# Substitutions in a nanobody against ribosome-binding factor A

The target was bacterial ribosome-binding factor A.

Target sequence: METTRQNKISRLLQKELSDIFLAETRKTHGIIVSVSVVRVSPDLSTAKAYLSIFPPEKGAEMIANINANAKTIRYELSQRVRYQLRKTPELSFFLDDSLDYIENIDALLKK

Starting nanobody: QWQLVESGGGLVQAGGSLRLSCTASGFTFSDYRMGWYRQTAGNEREWVAFISIRGDPLYADSVEGRFTISRDNAKNTVYLQMNSLKPEDTAVYYCAAILTLHLSPEYGAYWGQGTPVTVSS

Predicted structure:
Amino acid sequence: METTRQNKISRLLQKELSDIFLAETRKTHGIIVSVSVVRVSPDLSTAKAYLSIFPPEKGAEMIANINANAKTIRYELSQRVRYQLRKTPELSFFLDDSLDYIENIDALLKK
Amino acid sequence: QWQLVESGGGLVQAGGSLRLSCTASGFTFSDYRMGWYRQTAGNEREWVAFISIRGDPLYADSVEGRFTISRDNAKNTVYLQMNSLKPEDTAVYYCAAILTLHLSPEYGAYWGQGTPVTVSS
């Protein structure tokens, strides 16, 4: 169970990461990166960001590239949140597989 | 049109030093984050160093403490000072103007032609 502070930090990071990806992705010819959820560790030192990537076939390549650039993405994030956080958590990025979940539910509803 | 031209590569013995330069034209250099990447045969390009618009540097773990990135906005130039070179630093080094932080190199950056660096044992 996350604390109130973990939840506030998770929401802040989700918003600022979304702004980073949105501002840059629109210039790159139809690849869209959305931040679905951010989960911050109890000691606030690490954060896992779960991403939805369109088109879906780009997901594995994009996650690999995003994680390879995690240090520079964290730098940009830290500039946006420096007045709210003394130290920005280390970032790890994962694909959000909820699209598969929705498709499975949609299939079950068709009778 | 955007141009990035690297120079300063060459052959050097292990433990030696090289300074790479990358001169930019065709865009407002001071508005862009800059980076150095390297590539060995058969492998994908590897990030080496990054410098923000404000001049804040970041380094890959493999080169931190040995390499220094800097920029001179008056000369439209970014530098990579490489000290204590090791044979595993052998690669073609590429300068990049970074357009996005999250896409693969061919979509998220504008590249120079590369300058080869060979570190002999």

All structures and binding effects here were predicted rather than measured, so experiments might disagree.

## Mutant 1: L101Y

There was reason to expect weaker binding with L101Y than with the template (the best design so far, here the starting nanobody). In CDR3, L101 had rested against target I73 and E76 while its backbone hydrogen-bonded to E24 and N69. The mutant could not be placed reliably on the target, perhaps because the larger ring did not fit.

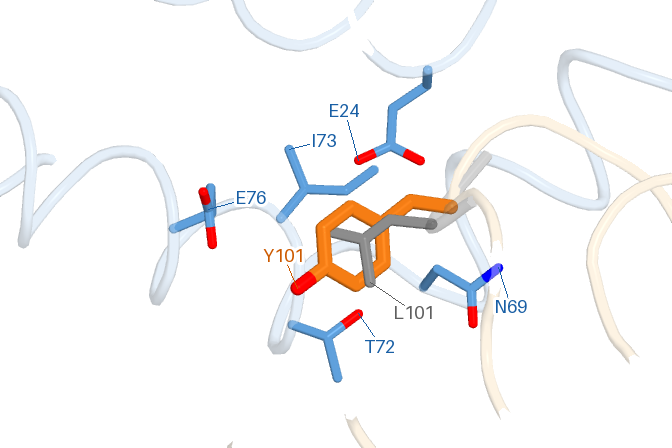
L101Y near target E24, N69, T72, I73 and E76, with the old side chain gray, the new one orange and target residues blue. These views use one predicted model apiece and draw its polar contacts as dashes; only those that persist from model to model count as bonds in the text.

## Mutant 2: T100K

With T100K introduced, the predicted verdict was impaired binding. T100, also in CDR3, had sat against target E24 and T28. Lysine might seem a natural partner for that glutamate, but no dependable binding pose emerged, suggesting that fit mattered more than charge.

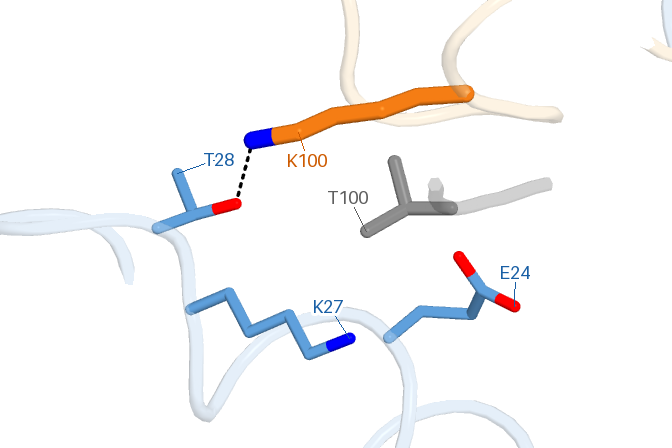
T100K beside target E24, K27 and T28.

## Mutant 3: F50S

So here was the deal with F50S: it bound worse in the model. The CDR2 phenylalanine had lain against target T72 and Y75, and with serine the binding mode became uncertain. A small polar side chain probably could not cover that helix surface as a ring did.

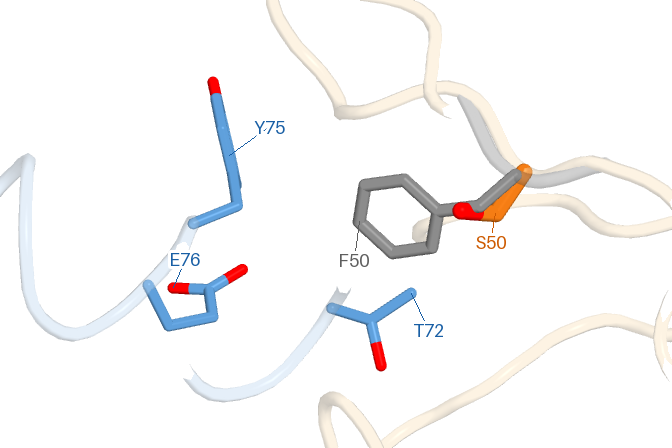
F50S laid onto the template's pose, with target T72, Y75 and E76.

## Mutant 4: L103N

L103N was expected to weaken the complex. L103 in CDR3 had hydrogen-bonded to target N65 through its backbone, which asparagine could also do in principle. The mutant gave no trustworthy pose, and the contacts did not explain the loss.

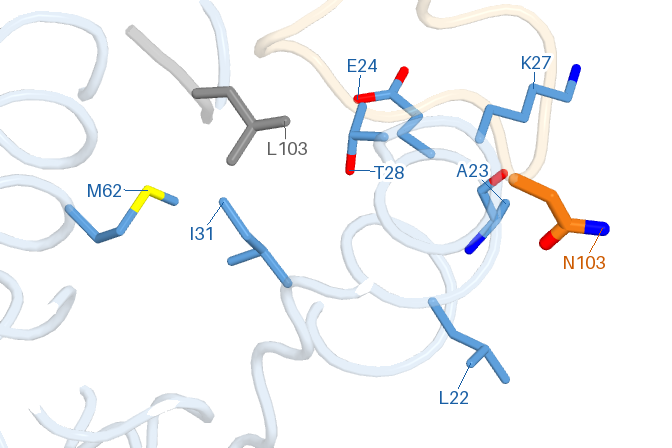
L103N superimposed on the template's pose, with target residues including E24, K27, T28, I31 and M62.

## Mutant 5: T100S

With T100S in place, the modelled binder appeared to underperform the template. Serine keeps threonine's hydroxyl but lacks its methyl group, so the branched shape may have helped T100 fit against target E24 and T28. The mutant's placement was too uncertain to confirm this.

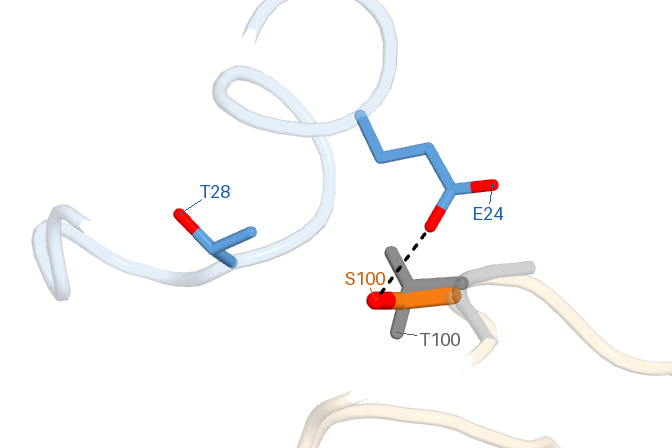
T100S next to target E24 and T28.

## Mutant 6: H102L

The computed binding call for H102L was a large gain. In CDR3, H102 had contacted target F21, V33, M62 and I66, a hydrophobic cluster. Leucine kept those contacts and added E24, T25 and T28. Burying histidine's polar nitrogens without partners is costly, so an all-hydrocarbon side chain probably suited this patch better.

Nearby, binder T100 traded its packing against target E24 for a hydrogen bond, and binder L101 picked up packing against target N69. This mutant became the template.

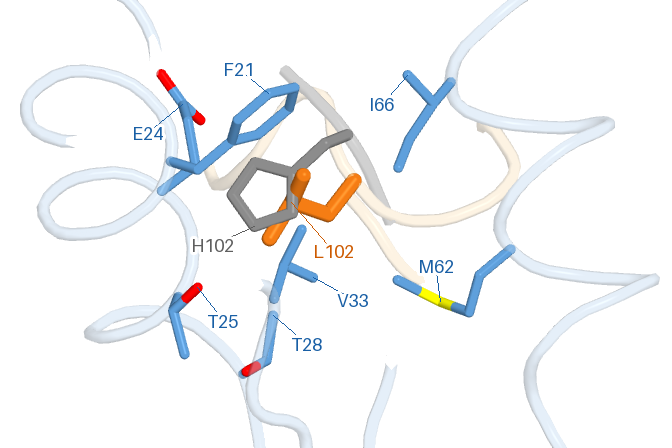
H102L among target F21, E24, T25, T28, V33, M62 and I66.

## Mutant 7: L58V

There was reason to expect that L58V made binding stronger. In the H102L template, this CDR2 leucine had leaned only on target Y75, whereas valine touched both K71 and Y75. Its compact, beta-branched shape may have sat more snugly against the helix. L58V was carried forward, making the template H102L+L58V.

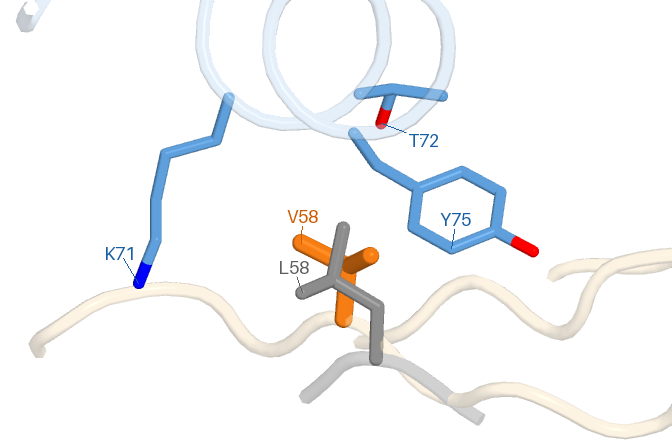
L58V alongside target K71, T72 and Y75.

## Mutant 8: L101D

Once L101D was introduced, the predicted verdict was severe impairment. In this template, L101 had nestled against target E24, N69 and T72, still with backbone hydrogen bonds to E24 and N69. The mutant had no convincing pose. Aspartate removed hydrophobic surface and would have brought a negative charge near E24, both plausible penalties.

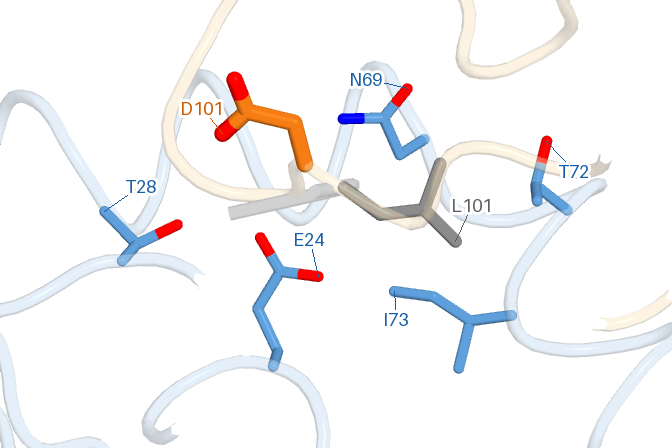
L101D with target E24, T28, N69, T72 and I73.

## Mutant 9: D56R

The story with D56R was much worse predicted binding. D56 in CDR2 had both hydrogen-bonded to target Y75 and packed against it, and the arginine mutant could not be positioned with confidence. A short carboxylate is a good acceptor for a tyrosine hydroxyl, a role that a long, positively charged donor was unlikely to fill.

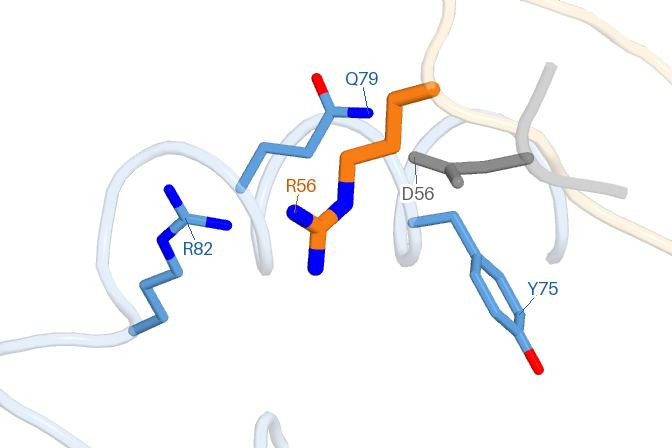
D56R near target Y75, Q79 and R82.

## Mutant 10: L101K

Note that L101K was expected to weaken the complex greatly. Leucine had fitted against target E24, N69 and T72, but lysine yielded no reliable arrangement despite the nearby acid. Since tyrosine, aspartate and lysine all lost ground, the position seemed to need a medium-sized nonpolar side chain.

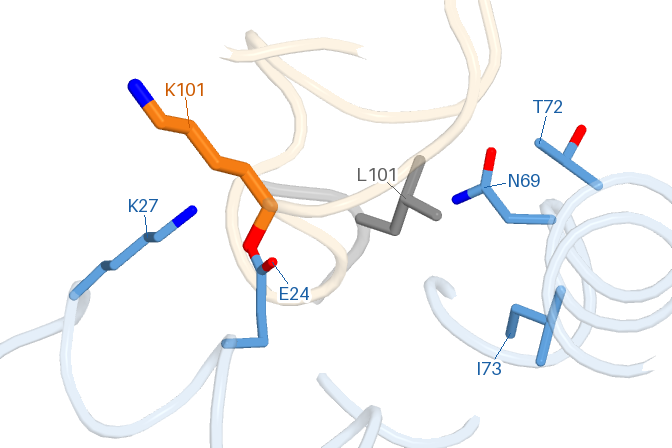
L101K amid target E24, K27, N69, T72 and I73.

## Mutant 11: F29I

With F29I in place, the binder was predicted to fall far short of the template. F29 in CDR1 had made no consistent contact with the target, and the mutant's pose was unresolved, so contacts offered no explanation. This phenylalanine often tucks into a nanobody's own core, and it may have supported the binding loops from there.

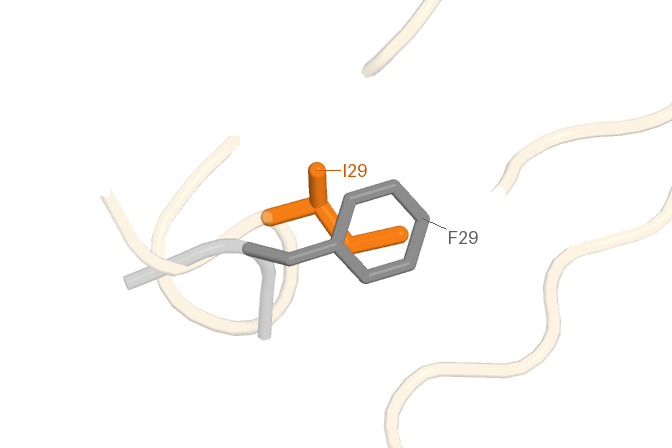
F29I, with no target residue close enough to be drawn.

## Mutant 12: L103G

The computed call for L103G was essentially no change in binding. L103 had rested on target T28 in this template, while glycine only grazed N65 and N69. Binder L101 also stopped packing against target N69, and binder L102 against target M62, without evident cost.

The leucine side chain therefore looked dispensable here, although asparagine had hurt in the starting design. The template kept L103.

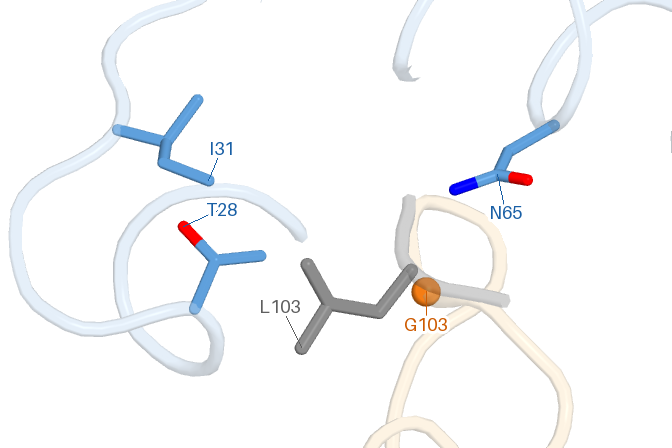
L103G beside target T28, I31 and N65.

## Mutant 13: L102G

There was reason to expect far weaker binding from L102G. In the template, L102 had pressed against target F21, E24, T25, M62 and I66, and without its side chain no credible pose was found. Glycine presumably left the hydrophobic patch uncovered and loosened the loop. Together with the histidine comparison, this pointed to a need for nonpolar bulk.

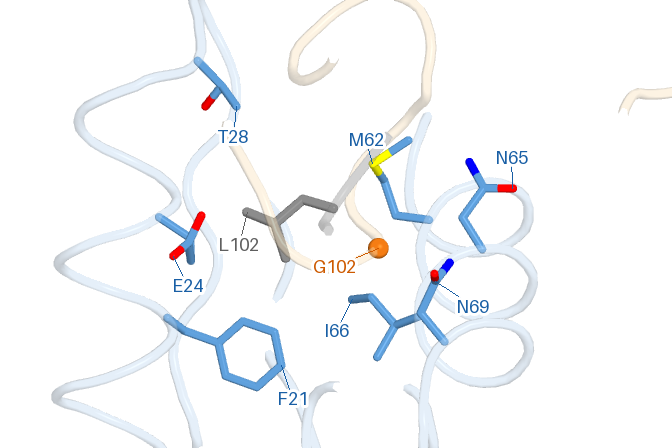
L102G with target residues including F21, E24, M62 and I66.

## Mutant 14: F50Y

For F50Y, the predicted verdict was roughly unchanged binding. Tyrosine preserved phenylalanine's contacts with target T72 and Y75 and added a hydrogen bond to E76. That bond may only have repaid the cost of stripping water from the polar groups. Set beside F50S, the result suggested that the ring was what counted. F50 stayed in the template.

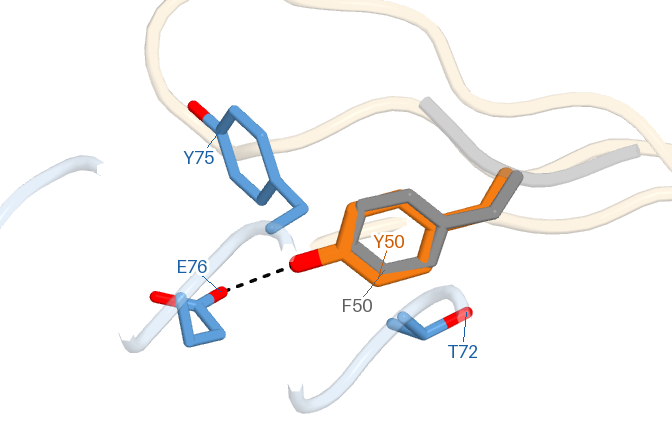
F50Y next to target T72, Y75 and E76.

## Mutant 15: T100K

Here was the deal with T100K on the H102L+L58V template: modelled binding was far worse. Threonine had hydrogen-bonded to both the backbone and side chain of target E24. Lysine bonded instead to the backbone of target A23 and merely lay against E24, forming no salt bridge.

Binder L102 gained target I73 but lost T25 and M62, and binder L101 lost its packing against target N69. The long side chain seemed to have shifted the CDR3 tip, and the substitution was not kept.

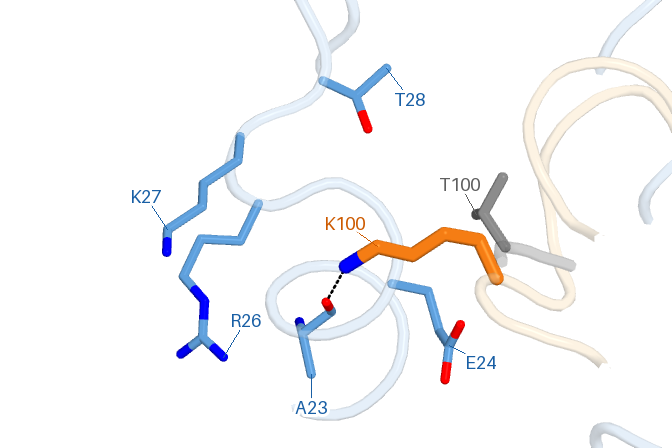
T100K near target A23, E24, R26, K27 and T28.

## Mutant 16: T100G

T100G was expected to weaken the complex sharply. Glycine had no hydroxyl to offer target E24, and the mutant's binding geometry remained undetermined. With serine and lysine also scoring as losses, threonine's combination of a hydroxyl and a short, branched shape was the likeliest requirement.

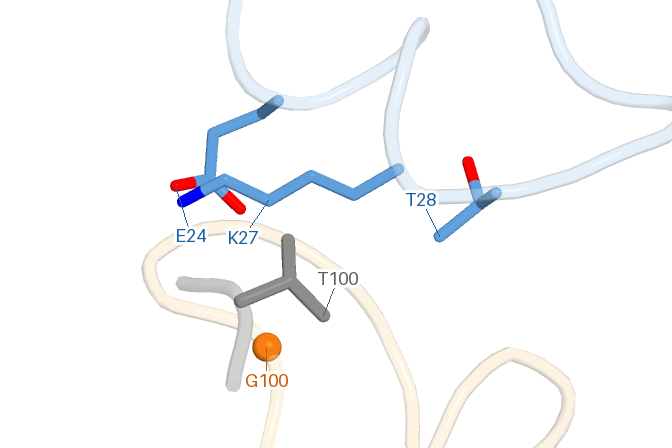
T100G alongside target E24, K27 and T28.

## The resulting design: L58V+H102L

The best design overall was L58V+H102L. It was predicted to bind far better than the starting nanobody, with moderate confidence in the modelled interface.

Final sequence: QWQLVESGGGLVQAGGSLRLSCTASGFTFSDYRMGWYRQTAGNEREWVAFISIRGDPVYADSVEGRFTISRDNAKNTVYLQMNSLKPEDTAVYYCAAILTLLLSPEYGAYWGQGTPVTVSS

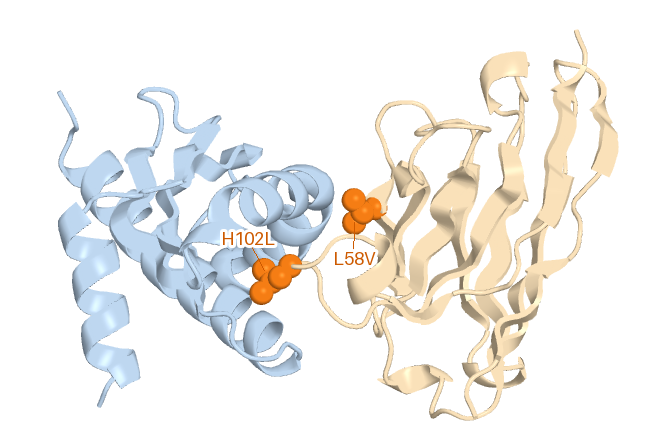
The whole final complex, with the target pale blue, the binder pale orange and the substituted V58 and L102 side chains as orange spheres.

## What this target wanted from a binder

In CDR3, the predictions favored leucine at 102 against the hydrophobic patch around target F21, M62 and I66. Beside it, they favored leucine at 101, with its backbone bonded to target E24 and N69, and threonine at 100 as a hydrogen-bond partner for E24. Position 103 tolerated glycine in the improved template.

Along the target helix carrying K71, T72 and Y75, they favored an aromatic ring at binder position 50, valine over leucine at 58 and aspartate over arginine at 56. The final model also had salt bridges from binder R33 to target E24 and E76, and from binder D61 and E64 to target K71. Binder W47 and Y59 met target K71, and binder S52 bonded to target Y75, but none of these additional residues was varied.

The predictions argued against charge or a large ring at 101, lysine or a smaller residue at 100, histidine or glycine at 102, serine at 50 and, at least in the starting design, asparagine at 103. They also favored keeping binder F29, even though it had no steady contact with the target.